# Mutations in an antibody Fv modelled against acylphosphatase

Target, acylphosphatase from Anaerosacchariphilus polymeriproducens: MFWGKFKDFLLIGKSETINLPIFSETKIIRKSISFEGQVQNVGFRMETKLLAEKLGLTGKAINLYDGTVFVELQGTQEKIDFLITCLYQVRRIEITNYTINDLPLVEDEVSFIIR

Starting Fv, numbered sequentially along each chain: VH: QVQLVQSGAEVKKPGSSVKVSCKASGGSIYFLPVGWVRQAPGQGLEWVGSVVPALSSTNYARKFQGRVTITADKSSNIAYMELTSLRFEDTAVYYCARSWILFDPSGNILGPYSTDVWGQGTTVTVSS VL: QSALTQPPSASGSPGQSVTISCTGTYNDIGAYDLVSWYQQHAGKVPKLMIFEVSERPSGVPDRFSGSKSGNTASLTVSGLQAEDEADYYCSSLDVSLRAIVFGGGTKLTVL

Here is the predicted structure of the unmutated complex.
């Protein structure tokens, strides 16, 4: 219930304490991801922000005019992969393609923002 | 929309192995939870197992533990189910399907609970 | 052997309603609201008709409805049509097995 419903639960509201899987990686990387499909006006950026905050990832999410959502994420590869896997499970979101690129780290970034 | 297209029918001898492929389009296999379900002739549906490739997570039904390996190849966008030490009762249609996954409050995978997009099925016949 | 119990057959006349039961335990149907129902015509792939007890995927007519009470889930098909003649399977997550378990199937005949 919680994590299949977790995606629905996050959208409806907050609130139960959720502990994440044990992650072991320590290397910090930064990626950009362009998501294509039914990704705008379906709560994509808010779901991404909530997941990023739970995972301790920083970065941003932006709707682009071409209908894609552009995301930057900074943290470990394990956590980035977990976040993207969760986004695939959100029923309102349909990701049909993505493009991932490496980015330089951003120093002193402390939050995940939606633009 | 995600679509799943499976490899063609196979005829195998007892004791051999089979590897069924499931190619995804309209989505990445790497982040796509993929389940496998089989159906013997005249019988019902039976869960075989699943993979979530990005999380390096597999789950196999107890009956198949030790004989099944479920994998995915990110570059080709294909998932695979390999079943070894084949027996006559393994004769079935094998389906791949997109799975929905329940996570517990700690973020651990509790298991699959639904499958919504199905491949066309692959008939595996085990005969001498 | 199926973990969930369904009647092996059910029937109704066109325009009538039929309800198919699916009984499990506290480890599956009783644990979470995660029951699914699949329709399978002869020689065809299964099609998801109901998920999460009572939700319909896009394109499934509202004459298909689902419910659950305790360890028993039900699929109701109202306004029966000839095309509804098929096998119907329930399924649930089993939390102890960490896997999907299926019912044995119900052959629905439209008289």
């Amino acid at each position: 219930m919680f994590w299949g419903k977790f995606k629905d639960f996050l959208l409806i509201g907050k609130s139960e304490t959720i502990n994440l899987p044990i992650f072991s990686e320590t290397k910090i990387i930064r990626k950009s991801i362009s998501f294509e499909g039914q990704v705008q006006n379906v709560g994509f950026r808010m779901e991404t922000k909530l997941l990023a905050e739970k995972l301790g990832l920083t970065g941003k999410a932006i709707n682009l005019y071409d209908g894609t959502v552009f995301v930057e994420l900074q943290g470990t590869q394990e956590k980035i992969d977990f976040l993207i896997t969760c986004l695939y499970q959100v029923r309102r979101i349909e990701i049909t393609n993505y493009t991932i690129n490496d980015l330089p780290l951003v120093e002193d970034e402390v939050s995940f923002i939606i633009r | 929309q995600v679509q799943l297209v499976q490899s063609g029918a196979e005829v195998k001898k007892p004791g051999s192995s089979v590897k069924v492929s499931c190619k995804a389009s309209g989505g990445s296999i790497y982040f796509l939870p993929v389940g496998w379900v089989r159906q013997a002739p005249g019988q019902g549906l039976e869960w075989v197992g699943s993979v979530v490739p990005a999380l390096s997570s597999t789950n196999y039904a107890r009956k198949f533990q030790g004989r099944v390996t479920i994998t995915a190849d990110k570059s080709s966008n294909i998932a695979y189910m390999e079943l070894t030490s084949l027996r006559f009762e393994d004769t079935a249609v094998y389906y791949c399907a997109r799975s929905w996954i329940l996570f517990d409050p700690s973020g651990n995978i509790l298991g699959p609970y639904s499958t919504d997009v199905w491949g066309q099925g692959t008939t595996v016949t085990v005969s001498s | 052997q199926s973990a969930l119990t369904q009647p092996p057959s059910a029937s109704g006349s066109p325009g009538q309603s039929v309800t198919i039961s699916c009984t499990g335990t506290y480890n599956d149907i009783g644990a979470y609201d995660l029951v699914s129902w699949y329709q399978q015509h002869a020689g065809k792939v299964p099609k998801l008709m109901i998920f999460e007890v009572s939700e319909r995927p896009s394109g499934v007519p509202d004459r298909f409805s689902g419910s659950k009470s305790g360890n028993t889930a039900s699929l109701t098909v109202s306004g029966l049509q000839a095309e509804d003649e098929a096998d119907y399977y329930c399924s649930s997550l089993d939390v102890s097995l960490r896997a999907i378990v299926f019912g044995g199937g119900t052959k629905l005949t439209v008289l």

All structures are computed, and every effect on binding is a prediction drawn from them rather than a measurement.

(1) VL F51D replaces a framework phenylalanine that rests against target Arg91. Predicted affinity is higher than for the starting Fv, and this candidate becomes the reference. The binding pose shifts, and VL Asp51 forms a salt bridge with Arg91. A carboxylate probably complements this positive side chain better than an aromatic ring does.

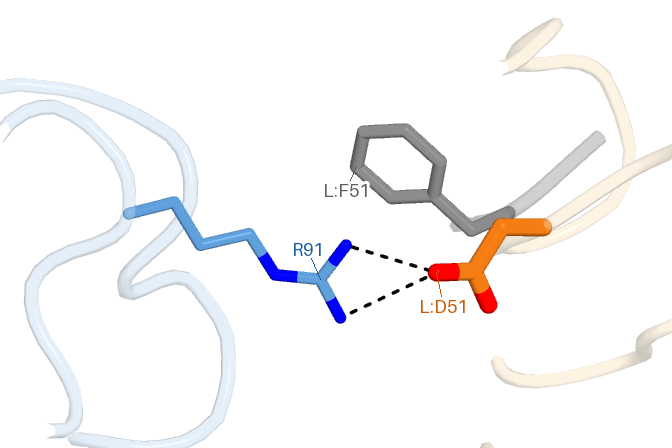
VL F51D beside target Arg91, with the old side chain gray, the new one orange and the target blue. The close-ups each come from a single predicted structure, whose polar contacts are dashed; the text follows the consensus of the predictions, so the two can differ.

(2) VH Y30F, F31E and F103Y are combined with VL E55G. VH Tyr30 hydrogen-bonds to target Asp81, and VH Phe31 lies against target Asp81, Ile84, Thr85, Tyr88 and Tyr98. VH Phe103 grazes target Phe82 and Gln89, while VL Glu55 has no lasting contact. Predicted affinity is far lower, and the reference stands. The complex cannot be modelled reliably. A negative charge in the largely hydrophobic site beside Asp81 is a plausible cause, but the four mutations are not separated.

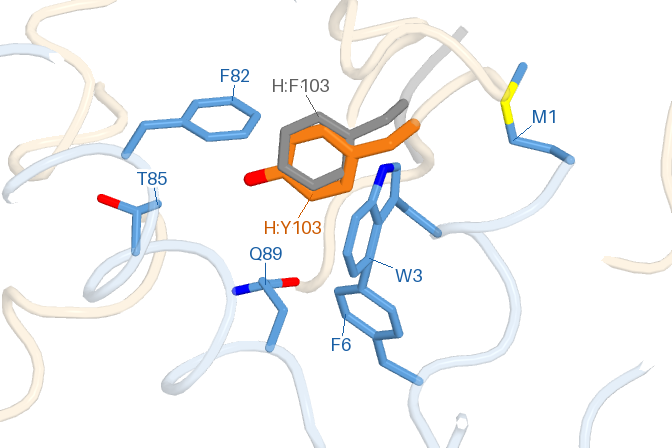
VH F103Y, laid onto the reference pose, with nearby target residues including Phe82, Thr85 and Gln89.

(3) VH F31H alone alters the CDR-H1 ring that contacts target Asp81, Ile84, Thr85, Tyr88 and Tyr98. It is expected to reduce affinity sharply and is dropped. No dependable pose emerges. Histidine is smaller and more polar than phenylalanine, so the site appears to need a larger, more hydrophobic ring.

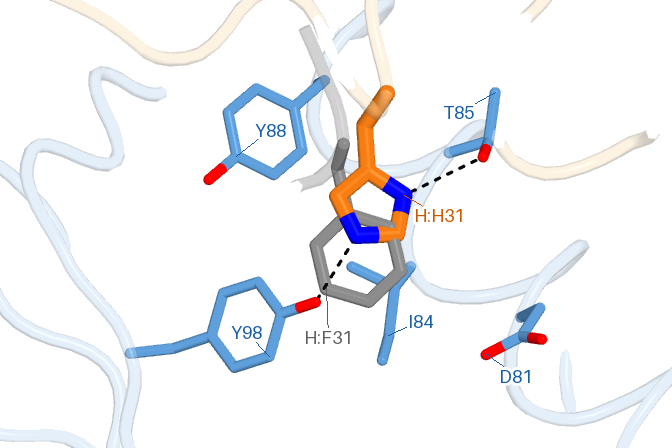
VH F31H with target Asp81, Ile84, Thr85, Tyr88 and Tyr98.

(4) VH P112L changes a CDR-H3 proline that has no persistent target contact. Predicted affinity is much higher, making this the new reference. VH Leu112 also stays clear of the target, so contacts do not explain the gain. Releasing proline's backbone constraint may let the loop settle more favorably.

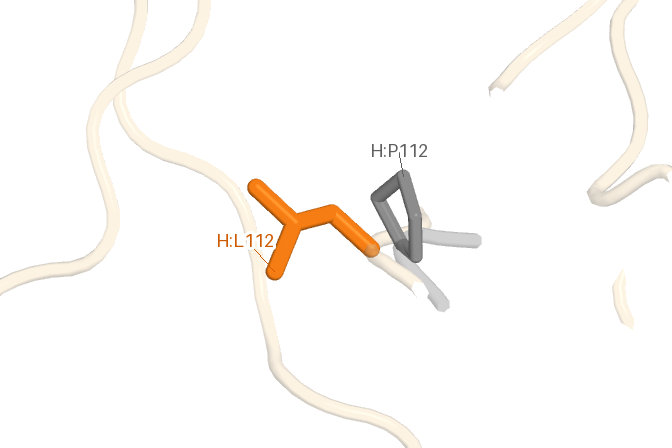
VH P112L, with no target residue close enough to be drawn.

(5) VH F31Y adds a hydroxyl to the ring lying against target Asp81, Ile84, Thr85, Tyr88 and Tyr98. Predicted affinity is essentially unchanged, and the reference retains phenylalanine. VH Tyr31 preserves the packing and hydrogen-bonds to Asp81, which VH Ala54 now also touches. The new bond may only repay the cost of taking the hydroxyl out of water.

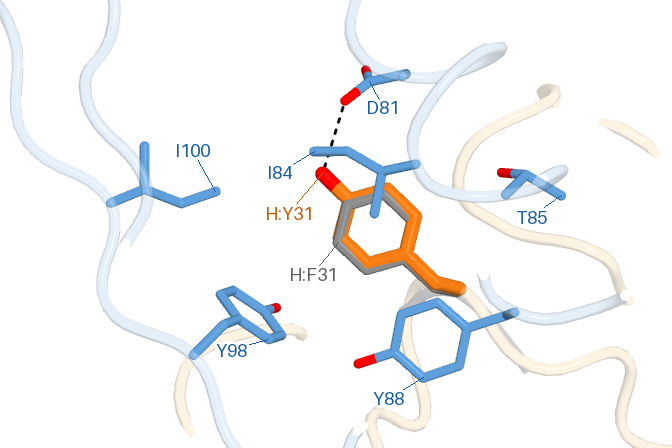
VH F31Y with target Asp81, Ile84, Thr85, Tyr88, Tyr98 and Ile100.

(6) VH Y30N, F103M and Y113K accompany VL D33Y. VH Tyr30 hydrogen-bonds to target Asp81 and VH Phe103 contacts target Phe82. VH Tyr113 and VL Asp33 just reach target Arg91 and Lys5, respectively. The set is expected to reduce affinity greatly and is discarded. In a shifted pose, VH Met103 touches target Phe82 and Cys86, but VH Asn30 and VL Tyr33 make no stable contact. VH Gln1, Ser28 and Trp100 lose their contacts with target Glu94, Tyr88 and Arg91, respectively. VH Lys113 sits near Arg91, so repulsion may contribute.

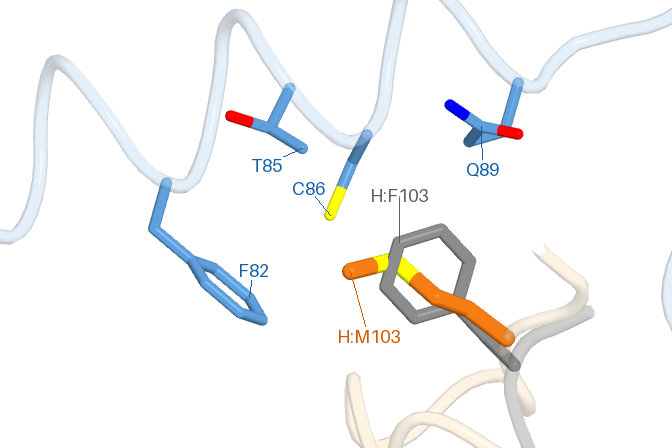
VH F103M, with the old binder laid onto the new pose, beside target Phe82, Thr85, Cys86 and Gln89.

(7) This candidate carries VH Y30R, T58I and T115I with VL A99E. Of the original residues, only VH Tyr30 consistently engages the target, through its hydrogen bond to Asp81. Predicted affinity is lower, so the reference is kept. VH Arg30 forms a salt bridge with Asp81, the other three positions remain out of contact, and VH Ser28 loses its packing against target Tyr88. The charge pair evidently does not offset the costs of the set, whose source is unresolved.

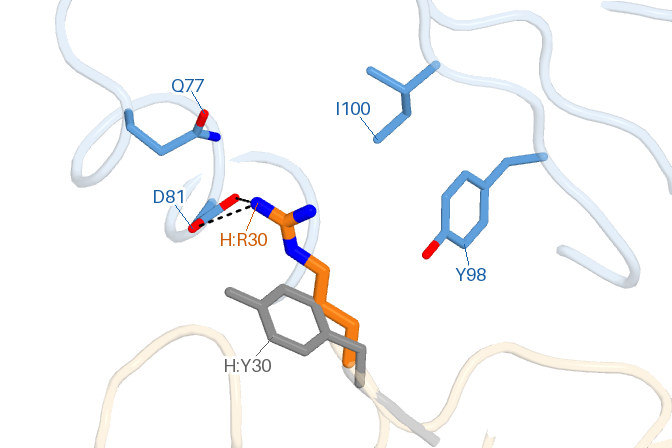
VH Y30R with target Gln77, Asp81, Tyr98 and Ile100.

(8) VH F31Y, P33A, I101F and T115I are introduced together. VH Phe31 occupies its site between target Asp81 and Tyr98, and VH Pro33 brushes target Gln89. VH Ile101 packs against Gln89 and hydrogen-bonds to it through its backbone, while VH Thr115 has no regular contact. The combination is expected to enhance affinity, and all four mutations enter the reference. VH Tyr31 bonds to Asp81, and VH Phe101 keeps both Gln89 interactions while also reaching target Thr85. VH Ala33 and Ile115 are out of contact, and VH Pro105 and Gly107 lose their bonds to the backbone of target Asn19. F31Y is neutral alone, so broader coverage of the helix by Phe101 is a possible, though unisolated, explanation.

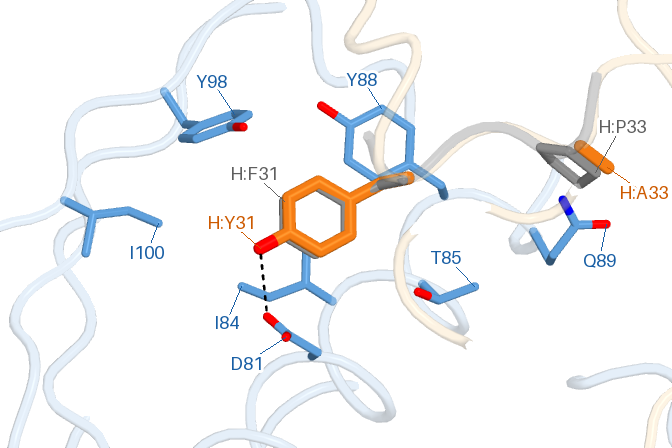
VH F31Y and P33A with nearby target residues including Asp81, Thr85, Tyr88, Gln89 and Tyr98.

(9) VH P105G replaces a CDR-H3 proline whose backbone still makes a hydrogen bond to target Asn19. Predicted affinity stays about level, and the mutation is not retained. VH Gly105 only skims target Met1 and Asn19, while VH Gly107 regains its backbone bond to Asn19. One bond seems to substitute for the other.

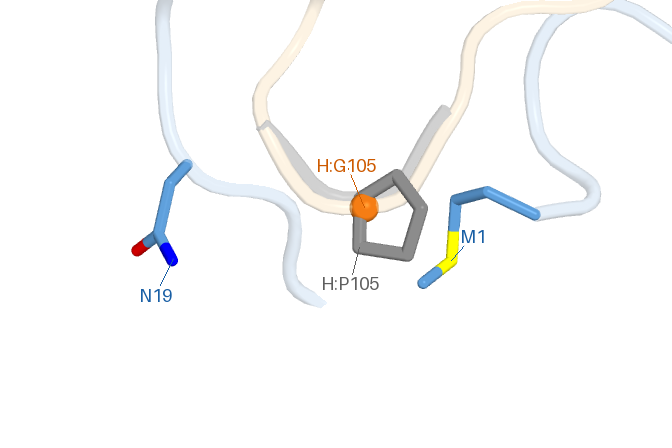
VH P105G with target Met1 and Asn19.

(10) VH W100Y alters the CDR-H3 tryptophan that lies against target Gln89 and Arg91. Predicted affinity is much lower, and tryptophan stays. VH Tyr100 touches the same two residues, but the pose moves. VH Tyr113 loses a hydrogen bond to Arg91, and VH Ser28 separates from target Tyr88. New contacts from CDR-H3 to target Ile18 and Asn19 do not compensate. The larger indole probably holds the Fv in a better orientation.

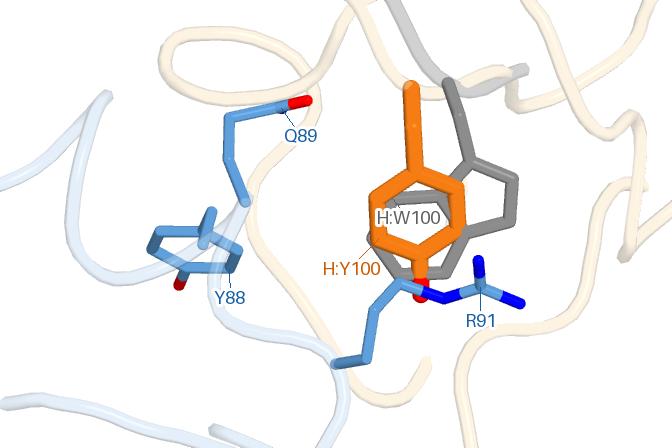
VH W100Y with target Tyr88, Gln89 and Arg91.

(11) VH F103T substitutes the ring that rests on target Phe82 and Cys86. A large reduction in affinity is expected, leaving the reference as it is. The pose changes, and VH Thr103 makes only glancing contact with target Ile12 and Asn19. A short, polar side chain is probably unable to cover this hydrophobic patch.

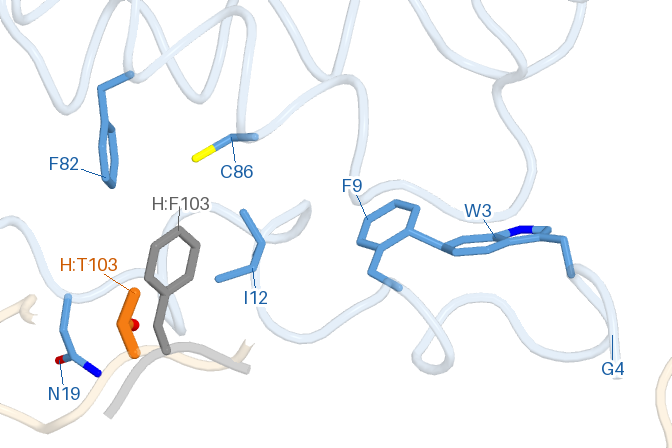
VH F103T with nearby target residues including Ile12, Asn19, Phe82 and Cys86.

(12) VH Y31F, F101Y and Y113K are paired with VL Y32S. VH Tyr31 and Tyr113 hydrogen-bond to target Asp81 and Arg91, respectively. VH Phe101 contacts target Thr85 and Gln89, and VL Tyr32 contacts target Phe2. Predicted affinity is far lower, and none of the mutations is kept. VH Phe31 stays well packed without its hydrogen bond, while VH Tyr101 bonds to Thr85 but loses the backbone bond to Gln89. VL Ser32 no longer reaches Phe2, and contacts with target Cys86 and Glu94, and between VH Ser28 and target Tyr88, also disappear. As in candidate 6, VH Lys113 approaches Arg91, suggesting repulsion without isolating it.

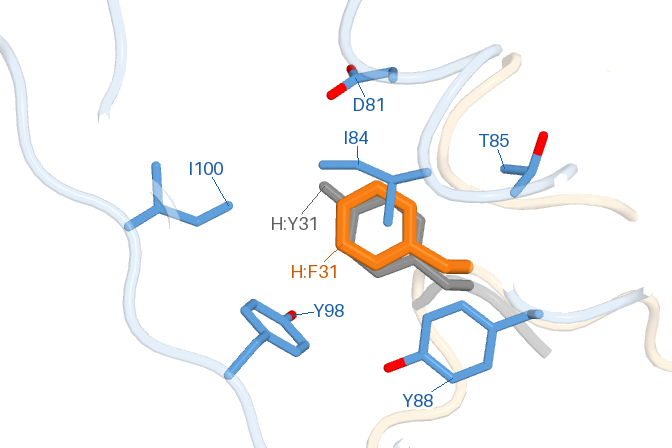
VH Y31F with target Asp81, Ile84, Thr85, Tyr88, Tyr98 and Ile100.

(13) VH L102P changes the CDR-H3 leucine that packs against target Phe2. It is expected to reduce affinity markedly and is set aside. VH Pro102 makes no sustained contact, the pose shifts, and VH Ser28 leaves target Tyr88. Proline probably both forfeits hydrophobic contact and distorts the backbone between two interface phenylalanines.

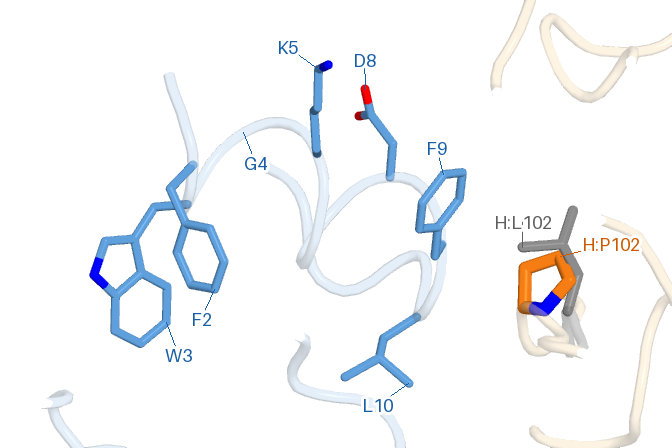
VH L102P with nearby target residues including Phe2, Trp3, Gly4 and Lys5.

(14) VH G27R, L32F and S106T are combined with VL Y32I. VH Gly27 lightly touches target Ile95 and Thr96, and VH Ser106 lightly touches target Asn19, Leu20 and Pro21. VH Leu32 rests on target Tyr88, and VL Tyr32 on target Phe2. Predicted affinity is lower, and the reference holds. VH Arg27 gains a backbone hydrogen bond to target Asn97 and packs against target Tyr98, while VH Phe32 and Thr106 keep the old contacts. VL Ile32 exchanges Phe2 for target Phe6. VH Gly107 bonds to Asn19 again, but VH Gln1 loses its bond to target Glu94. The losses may outweigh the additions, although no single cause can be assigned.

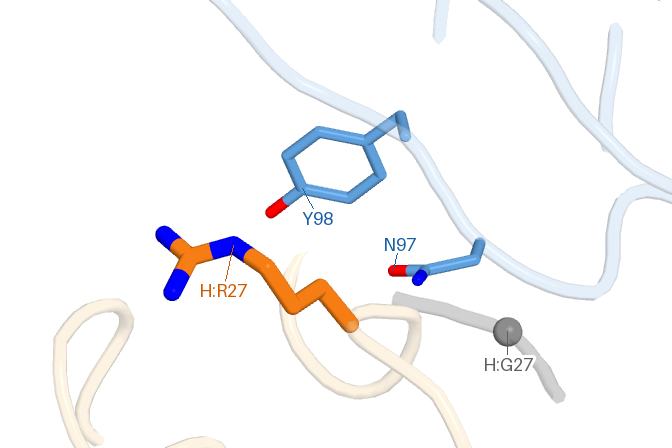
VH G27R, with the old binder laid onto the new pose, beside target Asn97 and Tyr98.

Candidate 8 is the best overall, with a confidently modelled interface and much higher predicted affinity than the starting Fv. It carries VL F51D and VH F31Y, P33A, I101F, P112L and T115I.

Final Fv: VH: QVQLVQSGAEVKKPGSSVKVSCKASGGSIYYLAVGWVRQAPGQGLEWVGSVVPALSSTNYARKFQGRVTITADKSSNIAYMELTSLRFEDTAVYYCARSWFLFDPSGNILGLYSIDVWGQGTTVTVSS VL: QSALTQPPSASGSPGQSVTISCTGTYNDIGAYDLVSWYQQHAGKVPKLMIDEVSERPSGVPDRFSGSKSGNTASLTVSGLQAEDEADYYCSSLDVSLRAIVFGGGTKLTVL

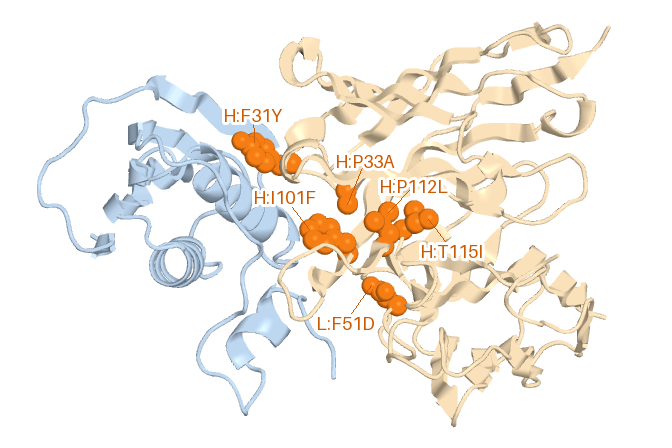
The final complex, with the target pale blue, the binder pale orange and the side chains that differ from the start as orange spheres.

The predictions favor large hydrophobic side chains along the target helix from Asp81 to Gln89. Phenylalanine or tyrosine suits VH position 31, phenylalanine at VH 103 covers target Phe82 and Cys86, and tryptophan at VH 100 spans target Gln89 and Arg91. Phenylalanine at VH 101 belongs to a favorable combination. Around target Arg91, the models favor acidic and hydrogen-bonding partners: VL Asp51, alongside VL Glu52 and VH Tyr113. Target Phe2 is covered by VH Leu102 and VL Tyr32, and leucine is strongly preferred to proline at VH 112 despite making no contact.

The predictions disfavor histidine at VH 31, tyrosine at VH 100, proline at VH 102 and threonine at VH 103. Evidence from combined mutations also argues, less firmly, against a positive charge near target Arg91, a negative charge at VH 31, and replacing VH Tyr30 or VL Tyr32. An added hydrogen bond or salt bridge does not by itself ensure higher predicted affinity.